Researcher: The target is the bacterial sensory transduction protein regX3.

Target sequence: MGPPRVLIVEDEPNIVLSLEFLMKKAGLETEVVRDGRAALARLDGEPADVVILDLMLPGVDGFEILRELRSRPGWSQTRVVVLTARGRQNERERGLELGADDYVTKPFSTRELLERVKALLAGGADG

Starting antibody Fv: VH: QVQLVQSGAEVKKPGASVKVSCKAFGYTDDGDLIHWVRQAPGQGLEWVGYIIGDGDKTNYAQKFQGRVTMTRDTSISTAYMELSRLRSDDTAVYYCARLDVFYPYKEIWGQGTMVTVSS VL: DIQMTQSPSSVSASVGDRVTIACRASESISNHLNWYQQRPGKAPQLLIYAASSLQSGVPSRFSGSGSGTDFTLTINSLQPEDFATYYCQQVSSDPWTFGGGTKLEIK

The predicted pose of the binder on its target:
């Protein structure tokens, strides 16, 4: 039972730095993918326990990444948290319909984000 | 809303050290990035480095390595930059900036601290 | 270190004009570029991050474009408060270098 693995899908360097630090400080193993094509290719590898997906990636629509992830049987147990500045109600509904386990818009604390990730890892789908 | 208030202006002799404080009012989070930028009189901006957490990770521009130390006490929402072995070309306004990367992506700056190094 | 070259170093313009400011990186930085405004005697303020994304509260007359090595800040229909110095900054790799600045002056 190694530490849970978190895949961070995000390209903005300051966001990557903050998320990676936060998750590692909490004892989680992290892996970072910084563009949408690399994210799609990463889905051919071993599934992560949690994916933190920022919708504002260059090139590939973040919702497309979510849809592709959920189309893969190997990733069926992976928990997905969408983390985004886009708080429109229709975008939230779309993310949850496509299979996100949580759709988180700012503002929130880093403690709140970590608690949500931990709740999903503990088997609480409703984190 | 968050405000950053820096310590007051300082006059130092060459060879001394200075420690500039940057206190956040409102909301703070130890996952935020605090970076420091300086500006010599009449000159452009120069990045000094950043700190995240209680000093868990720092990164300094190479020209300041060995002379700068950035620390943070999250219990009082305060970041510090200490610059040692001061020389006249360290005369500048030193700014702290806090970057909140979680919506909205927002960067907030302190008012700046003038550090004058003269004999 | 990645060198950031801004041009022009200064520009004179009138209220209502359209101004463009260029920034070139010495190597590819993808879209990891910020634009800052600094009014005289004030701290810098972030305008644009990720080359083209406006920080919350920034007027829509500001826009950014580019990726790789060549970037542009455009200000449509200049307002009196836009006369300031503008800096680009790369955040792709350490150190996070600034361009030399472009001073925008009233004609």
């Amino acid at each position: 039972m190694g530490p849970p693995r978190v895949l961070i899908v995000e390209d903005e360097p300051n966001i990557v730095l903050s998320l990676e630090f936060l998750m590692k400080k909490a004892g989680l193993e992290t892996e970072v993918v910084r563009d949408g094509r690399a994210a799609l290719a990463r889905l051919d590898g071993e599934p992560a326990d949690v994916v933190i997906l920022d919708l504002m990636l260059p090139g590939v629509d973040g919702f497309e990444i979510l849809r592709e992830l959920r189309s893969r049987p190997g990733w069926s147990q992976t928990r997905v948290v969408v983390l985004t500045a886009r708080g429109r109600q229709n975008e939230r509904e779309r993310g949850l319909e496509l299979g996100a386990d949580d759709y988180v818009t700012k503002p929130f604390s880093t403690r709140e984000l970590l608690e949500r990730v931990k709740a999903l890892l503990a088997g609480g789908a409703d984190g | 809303q968050v405000q950053l208030v820096q310590s007051g202006a300082e006059v130092k002799k060459p060879g001394a050290s200075v420690k500039v404080s940057c206190k956040a009012f409102g909301y703070t989070d130890d996952g935020d990035l605090i970076h420091w930028v300086r500006q010599a009189p009449g000159q452009g901006l120069e990045w000094v480095g950043y700190i995240i957490g209680d000093g868990d990770k720092t990164n300094y521009a190479q020209k300041f390595q060995g002379r700068v130390t950035m620390t943070r006490d999250t219990s009082i929402s305060t970041a510090y930059m200490e610059l040692s072995r001061l020389r006249s070309d360290d005369t500048a306004v030193y700014y702290c900036a806090r970057l909140d990367v979680f919506y909205p992506y927002k960067e907030i700056w302190g008012q700046g601290t003038m550090v004058t190094v003269s004999s | 270190d990645i060198q950031m070259t801004q041009s022009p170093s200064s520009v004179s313009a009138s209220v209502g004009d359209r101004v463009t400011i260029a920034c070139r990186a010495s190597e590819s930085i993808s879209n990891h570029l910020n634009w800052y405004q600094q009014r005289p005697g004030k701290a810098p303020q972030l305008l644009i991050y990720a080359a083209s994304s406006l920080q919350s509260g920034v007027p829509s007359r500001f826009s950014g474009s580019g990726s790789g090595t060549d970037f542009t800040l455009t200000i449509n229909s200049l307002q009196p408060e836009d006369f300031a110095t503008y800096y680009c900054q790369q955040v792709s790799s350490d150190p996070w270098t600034f361009g030399g600045g472009t001073k925008l002056e009233i004609k």

Modeller: Every structure and every effect on binding described here is computed, not measured.

Researcher: With each chain numbered sequentially, VH Leu33 in CDR-H1 rests against the target's Asn14 and Leu17. What does Leu33 to Ile do?

Modeller: It is predicted to improve binding, and this design becomes the current lead. Ile touches the same residues, so the contacts don't explain the gain, though its branching may fit this helix better.

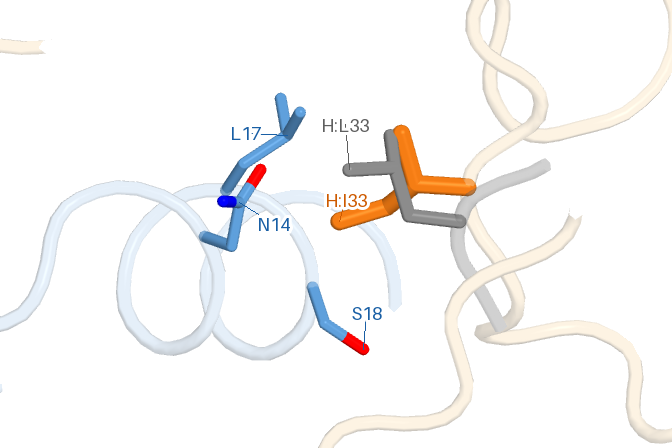
VH Leu33 to Ile, with the old side chain gray, the new one orange, and target Asn14, Leu17 and Ser18 blue. The close-ups each come from a single predicted structure, whose polar contacts are dashed; a bond that most other predictions lack is treated as absent in the text.

Researcher: VH Lys57 in CDR-H2 also lies against target Leu17. What about Lys57 to Ile?

Modeller: The modelled interface deteriorates sharply. Ile finds no stable contact, the binder shifts, and VH His35 loses its hydrogen bond to target Asn14. Lysine's long, flexible chain may reach where Ile cannot.

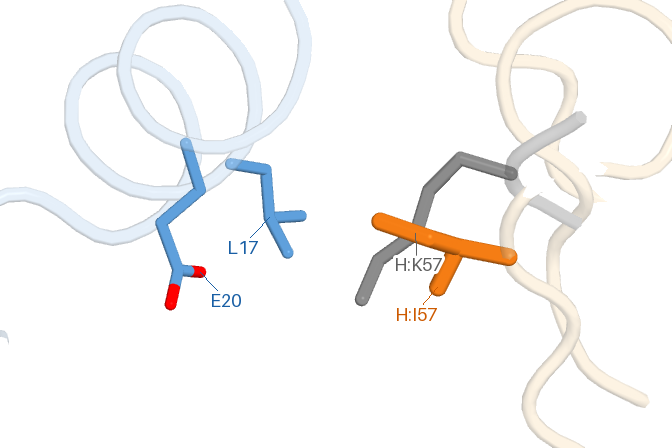
VH Lys57 to Ile, with target Leu17 and Glu20.

Researcher: The backbone of VH Gly31 hydrogen-bonds to target Ser18. How does Gly31 to Arg fare?

Modeller: It scores below the current lead. Arg meets target Phe21, but the binder moves and the salt bridge from VH Asp30 to target Lys25 breaks. There is probably little room for a large side chain.

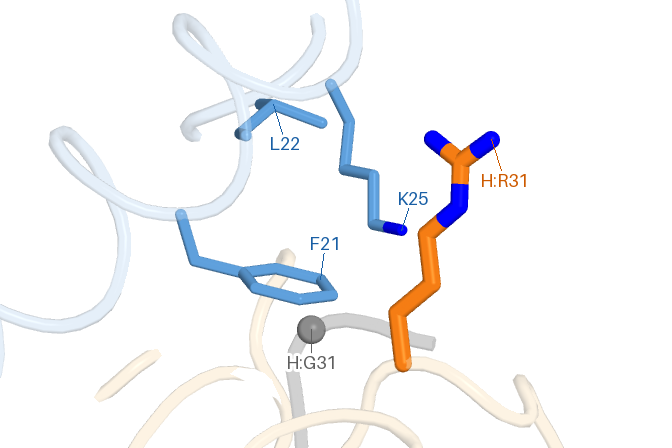
VH Gly31 to Arg near target Phe21, Leu22 and Lys25, with the old binder overlaid on the new pose.

Researcher: VH Phe102 in CDR-H3 nestles among target Ser18, Leu19, Leu22, Phe108, Thr110 and Leu113. What follows from Phe102 to Ser?

Modeller: The substitution is predicted to be deleterious. Ser contacts only target Ser109, and seems too small and polar to fill that largely hydrophobic pocket.

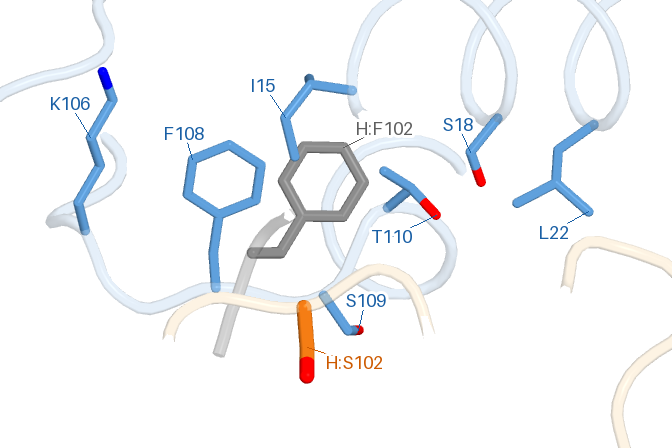
VH Phe102 to Ser, with target residues including Ser18, Leu22, Phe108 and Ser109.

Researcher: VH Val101 touches target Asn14 and Ile15, and its backbone hydrogen-bonds to target Lys106. And Val101 to Leu?

Modeller: That design is less likely to bind, by the model. Leu keeps only Ile15, while VH Phe102 loses target Leu19 and Thr110. The longer side chain may nudge its neighbour partly out of the pocket.

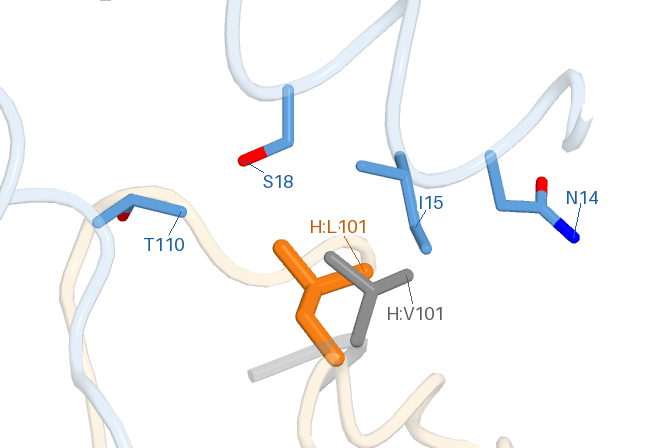
VH Val101 to Leu, with target Asn14, Ile15, Ser18 and Thr110.

Researcher: Back in the pocket by target Leu19 and Phe108, what does VH Phe102 to Asp do?

Modeller: It is predicted to impair binding. Asp forms a salt bridge with target Arg111, but the binder shifts and VH Gly31 loses its bond to target Ser18. The charge pair apparently cannot replace a buried ring.

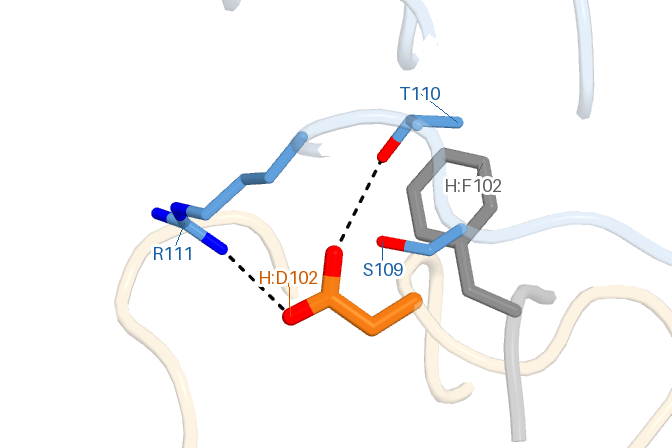
VH Phe102 to Asp near target Ser109, Thr110 and Arg111, with the old binder overlaid on the new pose.

Researcher: VH Asp29 sits against target Thr110, hydrogen-bonding to its side chain and backbone. How about Asp29 to Leu?

Modeller: The design scores below the current lead. Leu only grazes target Ser109 and Thr110, and its inability to form those hydrogen bonds is the likely cost.

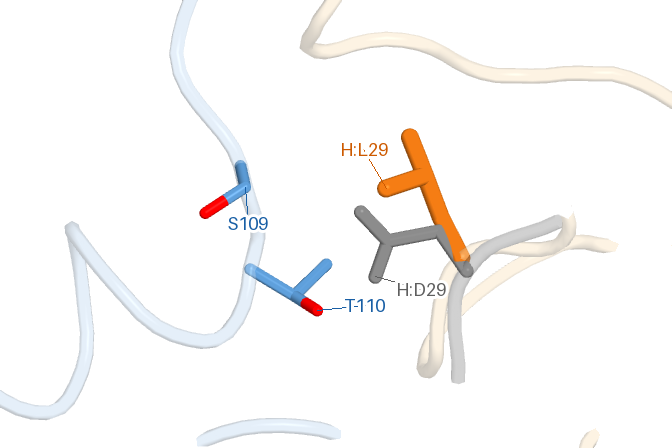
VH Asp29 to Leu, with target Ser109 and Thr110.

Researcher: And VH Asp29 to Met, at that same contact with target Thr110?

Modeller: It is predicted to be strongly deleterious. Met just brushes target Arg111, and VH Tyr105 loses its hydrogen bond to target Glu12. Again, a nonpolar side chain seems unable to hold Thr110.

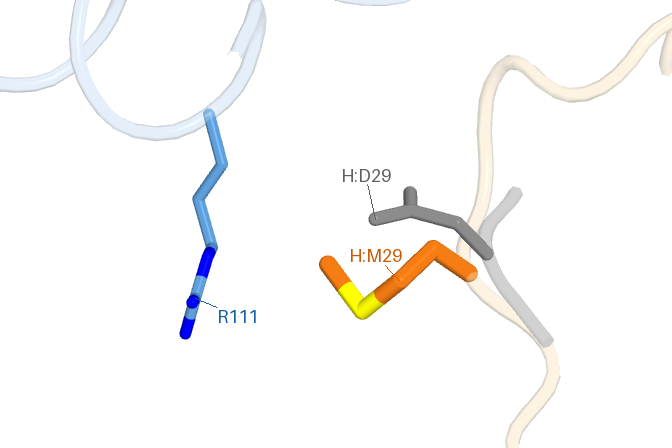
VH Asp29 to Met near target Arg111, with the old binder overlaid on the new pose.

Researcher: VH Tyr50 in CDR-H2 leans on target Leu17. What happens with Tyr50 to Trp?

Modeller: The modelled interface deteriorates. Trp still touches Leu17, but VH Lys57 no longer does, perhaps because the larger ring crowds it away.

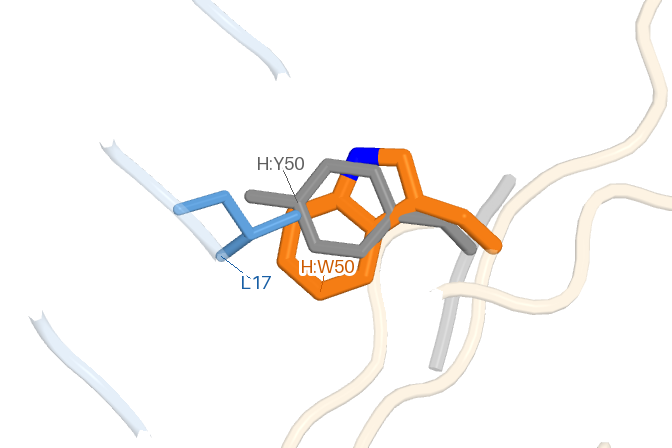
VH Tyr50 to Trp, with target Leu17.

Researcher: What about VH Val101 to Glu, where valine meets target Asn14 and Ile15?

Modeller: By the model, this design is far less likely to bind. It has no reliable placement on the target, so its contacts are unknown. Burying a charge beside Ile15 would plausibly be costly.

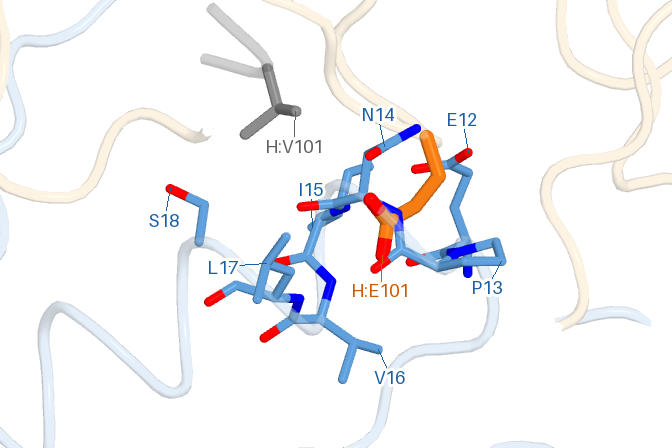
VH Val101 to Glu, overlaid on the earlier design's pose, with target Glu12 through Ser18.

Researcher: VH Gly53 in CDR-H2 makes only glancing contact with target Phe21. How does Gly53 to Leu do?

Modeller: It scores far below the current lead, and the prediction settles on no clear binding position. Leu may clash, or the loop may need glycine's backbone freedom.

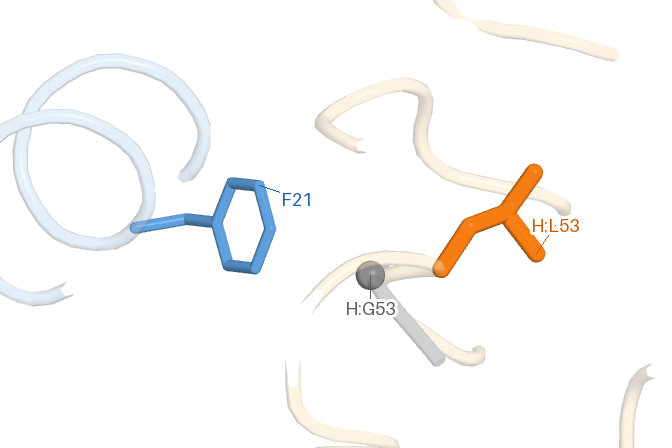
VH Gly53 to Leu, overlaid on the earlier design's pose, with target Phe21.

Researcher: And VH Val101 to Phe, at the contact with target Asn14 and Ile15?

Modeller: It is predicted to impair binding severely. Phe merely skims target Phe108 and Ser109, and the hydrogen bonds from VH His35 to target Asn14 and VH Tyr105 to target Glu12 disappear. Taken with Leu and Glu, this suggests a site suited to a small nonpolar residue.

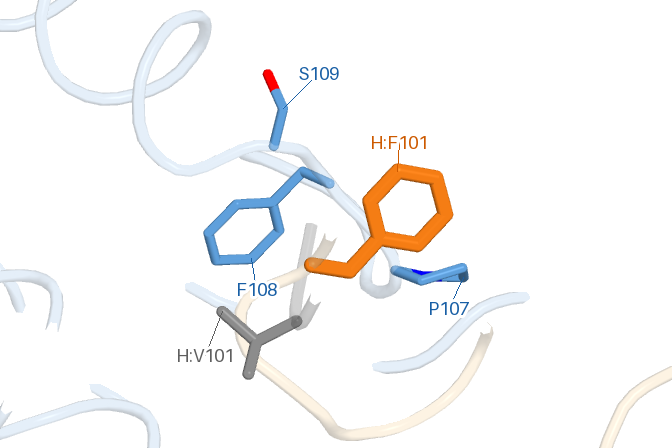
VH Val101 to Phe near target Pro107, Phe108 and Ser109, with the old binder overlaid on the new pose.

Researcher: What does VH Phe102 to Met do in the pocket lined by target Leu19, Leu22 and Phe108?

Modeller: It is predicted to be deleterious. Met has only faint contact with target Phe108, Ser109 and Thr110. Hydrophobicity alone seems insufficient without the ring's broad, rigid shape.

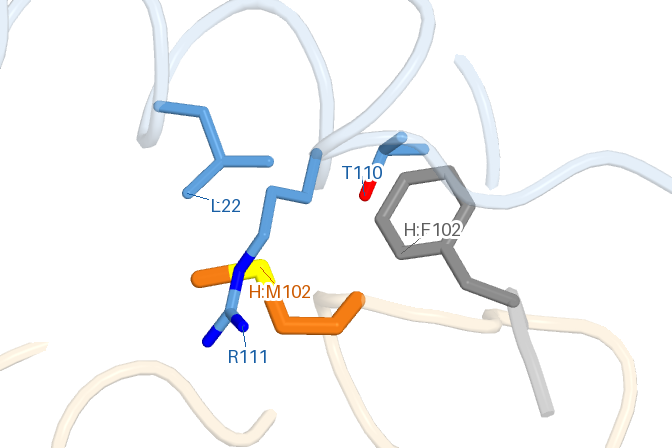
VH Phe102 to Met near target Leu22, Thr110 and Arg111, with the old binder overlaid on the new pose.

Researcher: In the current lead, VH Tyr103 lies against target Pro107. What about Tyr103 to Ser?

Modeller: The modelled interface improves, and this design, which retains VH Ile33, becomes the current lead. Ser hardly reaches Pro107, so no new contact explains the gain. A smaller residue may let CDR-H3 settle more easily.

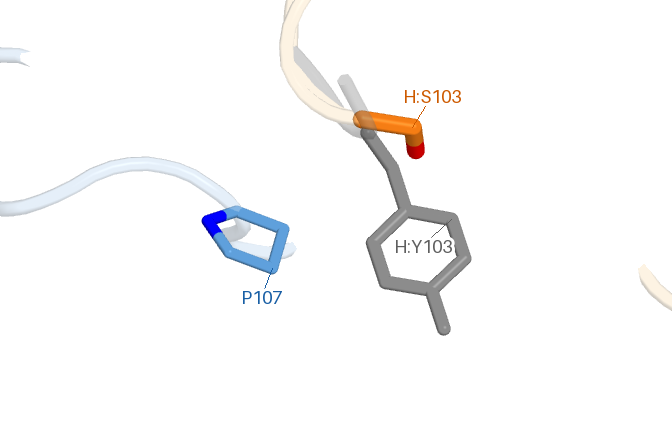
VH Tyr103 to Ser, with target Pro107.

Researcher: VH Asp29 now touches target Thr110 and hydrogen-bonds to its side chain. How does Asp29 to Gln fare?

Modeller: It is predicted to be beneficial, and joins VH Ile33 and Ser103 in the current lead. Gln rests against target Ser109 and Thr110 and hydrogen-bonds to the Thr110 backbone. Given Leu and Met, hydrogen bonding probably matters here, while a negative charge appears dispensable.

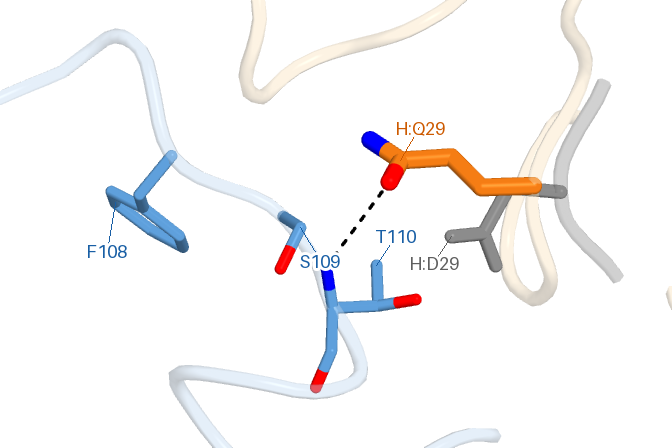
VH Asp29 to Gln, with target Phe108, Ser109 and Thr110.

Researcher: VH Ile33 contacts target Asn14 and Leu17. What follows from Ile33 to Trp?

Modeller: The design is much less likely to bind, by the model, and cannot be placed on the target with confidence. Trp is probably too bulky for a space that accepts Leu or Ile.

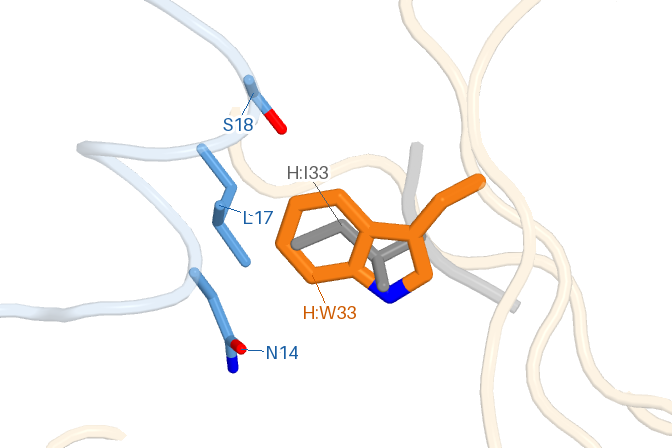
VH Ile33 to Trp, with target Asn14, Leu17 and Ser18.

Researcher: VH Ser103 lightly brushes target Pro107. What about Ser103 to Phe?

Modeller: It scores far below the current lead. Phe presses against target Pro107 and Phe108, but despite some new contacts elsewhere, VH Gln29 loses its hold on target Thr110 and VH Asp30 its salt bridge to target Lys25. As with Tyr, a ring here may hinder the seating of the loops.

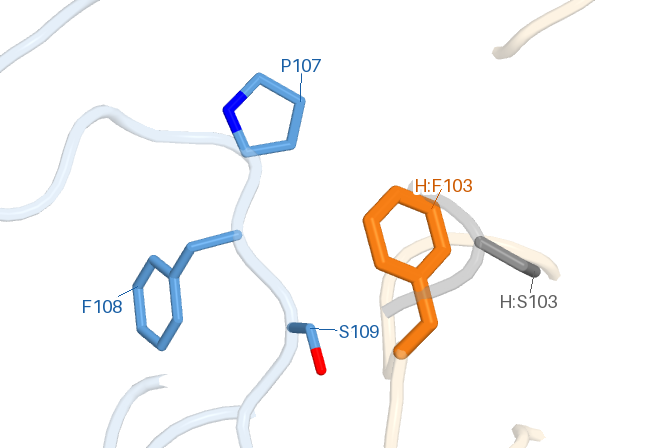
VH Ser103 to Phe near target Pro107, Phe108 and Ser109, with the old binder overlaid on the new pose.

Researcher: Which design is best overall?

Modeller: The one combining VH Leu33 to Ile, Tyr103 to Ser and Asp29 to Gln. It scores far above the start, and its interface is predicted with confidence.

Its sequence: VH: QVQLVQSGAEVKKPGASVKVSCKAFGYTQDGDIIHWVRQAPGQGLEWVGYIIGDGDKTNYAQKFQGRVTMTRDTSISTAYMELSRLRSDDTAVYYCARLDVFSPYKEIWGQGTMVTVSS VL: DIQMTQSPSSVSASVGDRVTIACRASESISNHLNWYQQRPGKAPQLLIYAASSLQSGVPSRFSGSGSGTDFTLTINSLQPEDFATYYCQQVSSDPWTFGGGTKLEIK

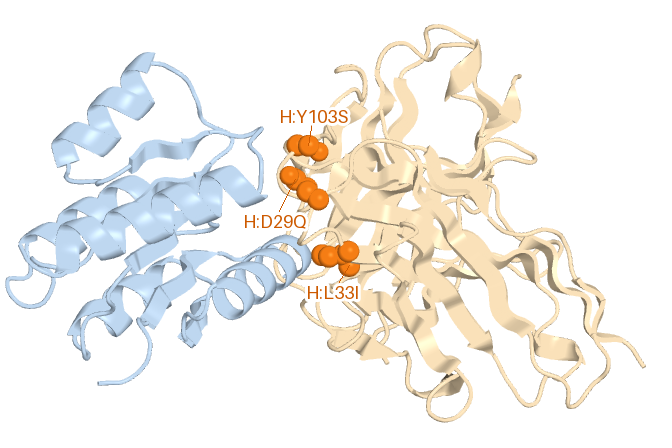
The whole final complex, with the target pale blue, the binder pale orange, and the side chains that differ from the start as orange spheres.

Researcher: What does this target want from a binder?

Modeller: The predictions favor an aromatic ring at VH 102, in the pocket formed by target Leu19, Leu22 and Phe108, flanked by a compact nonpolar Val at VH 101 and a small Ser at VH 103. Along the target helix bearing Asn14, Leu17 and Phe21, they favor VH Ile33, Tyr50 and Lys57, with glycine kept at VH 31 and 53. At VH 29, they prefer a polar side chain, Gln over Asp, that hydrogen-bonds to target Thr110.

Polar contacts complete the modelled interface, though no substitution tests them directly: VH Asp30 with target Lys25, VH His35 with target Asn14, VH Tyr105 with target Glu12 and Asn14, and VL His32 with target Asp11.

The predictions disfavor added bulk at VH 31, 33, 50, 53, 101 and 103, acidic residues at VH 101 or 102, and nonpolar ones at VH 29. A new contact tends not to pay when it displaces those already holding the loops in place.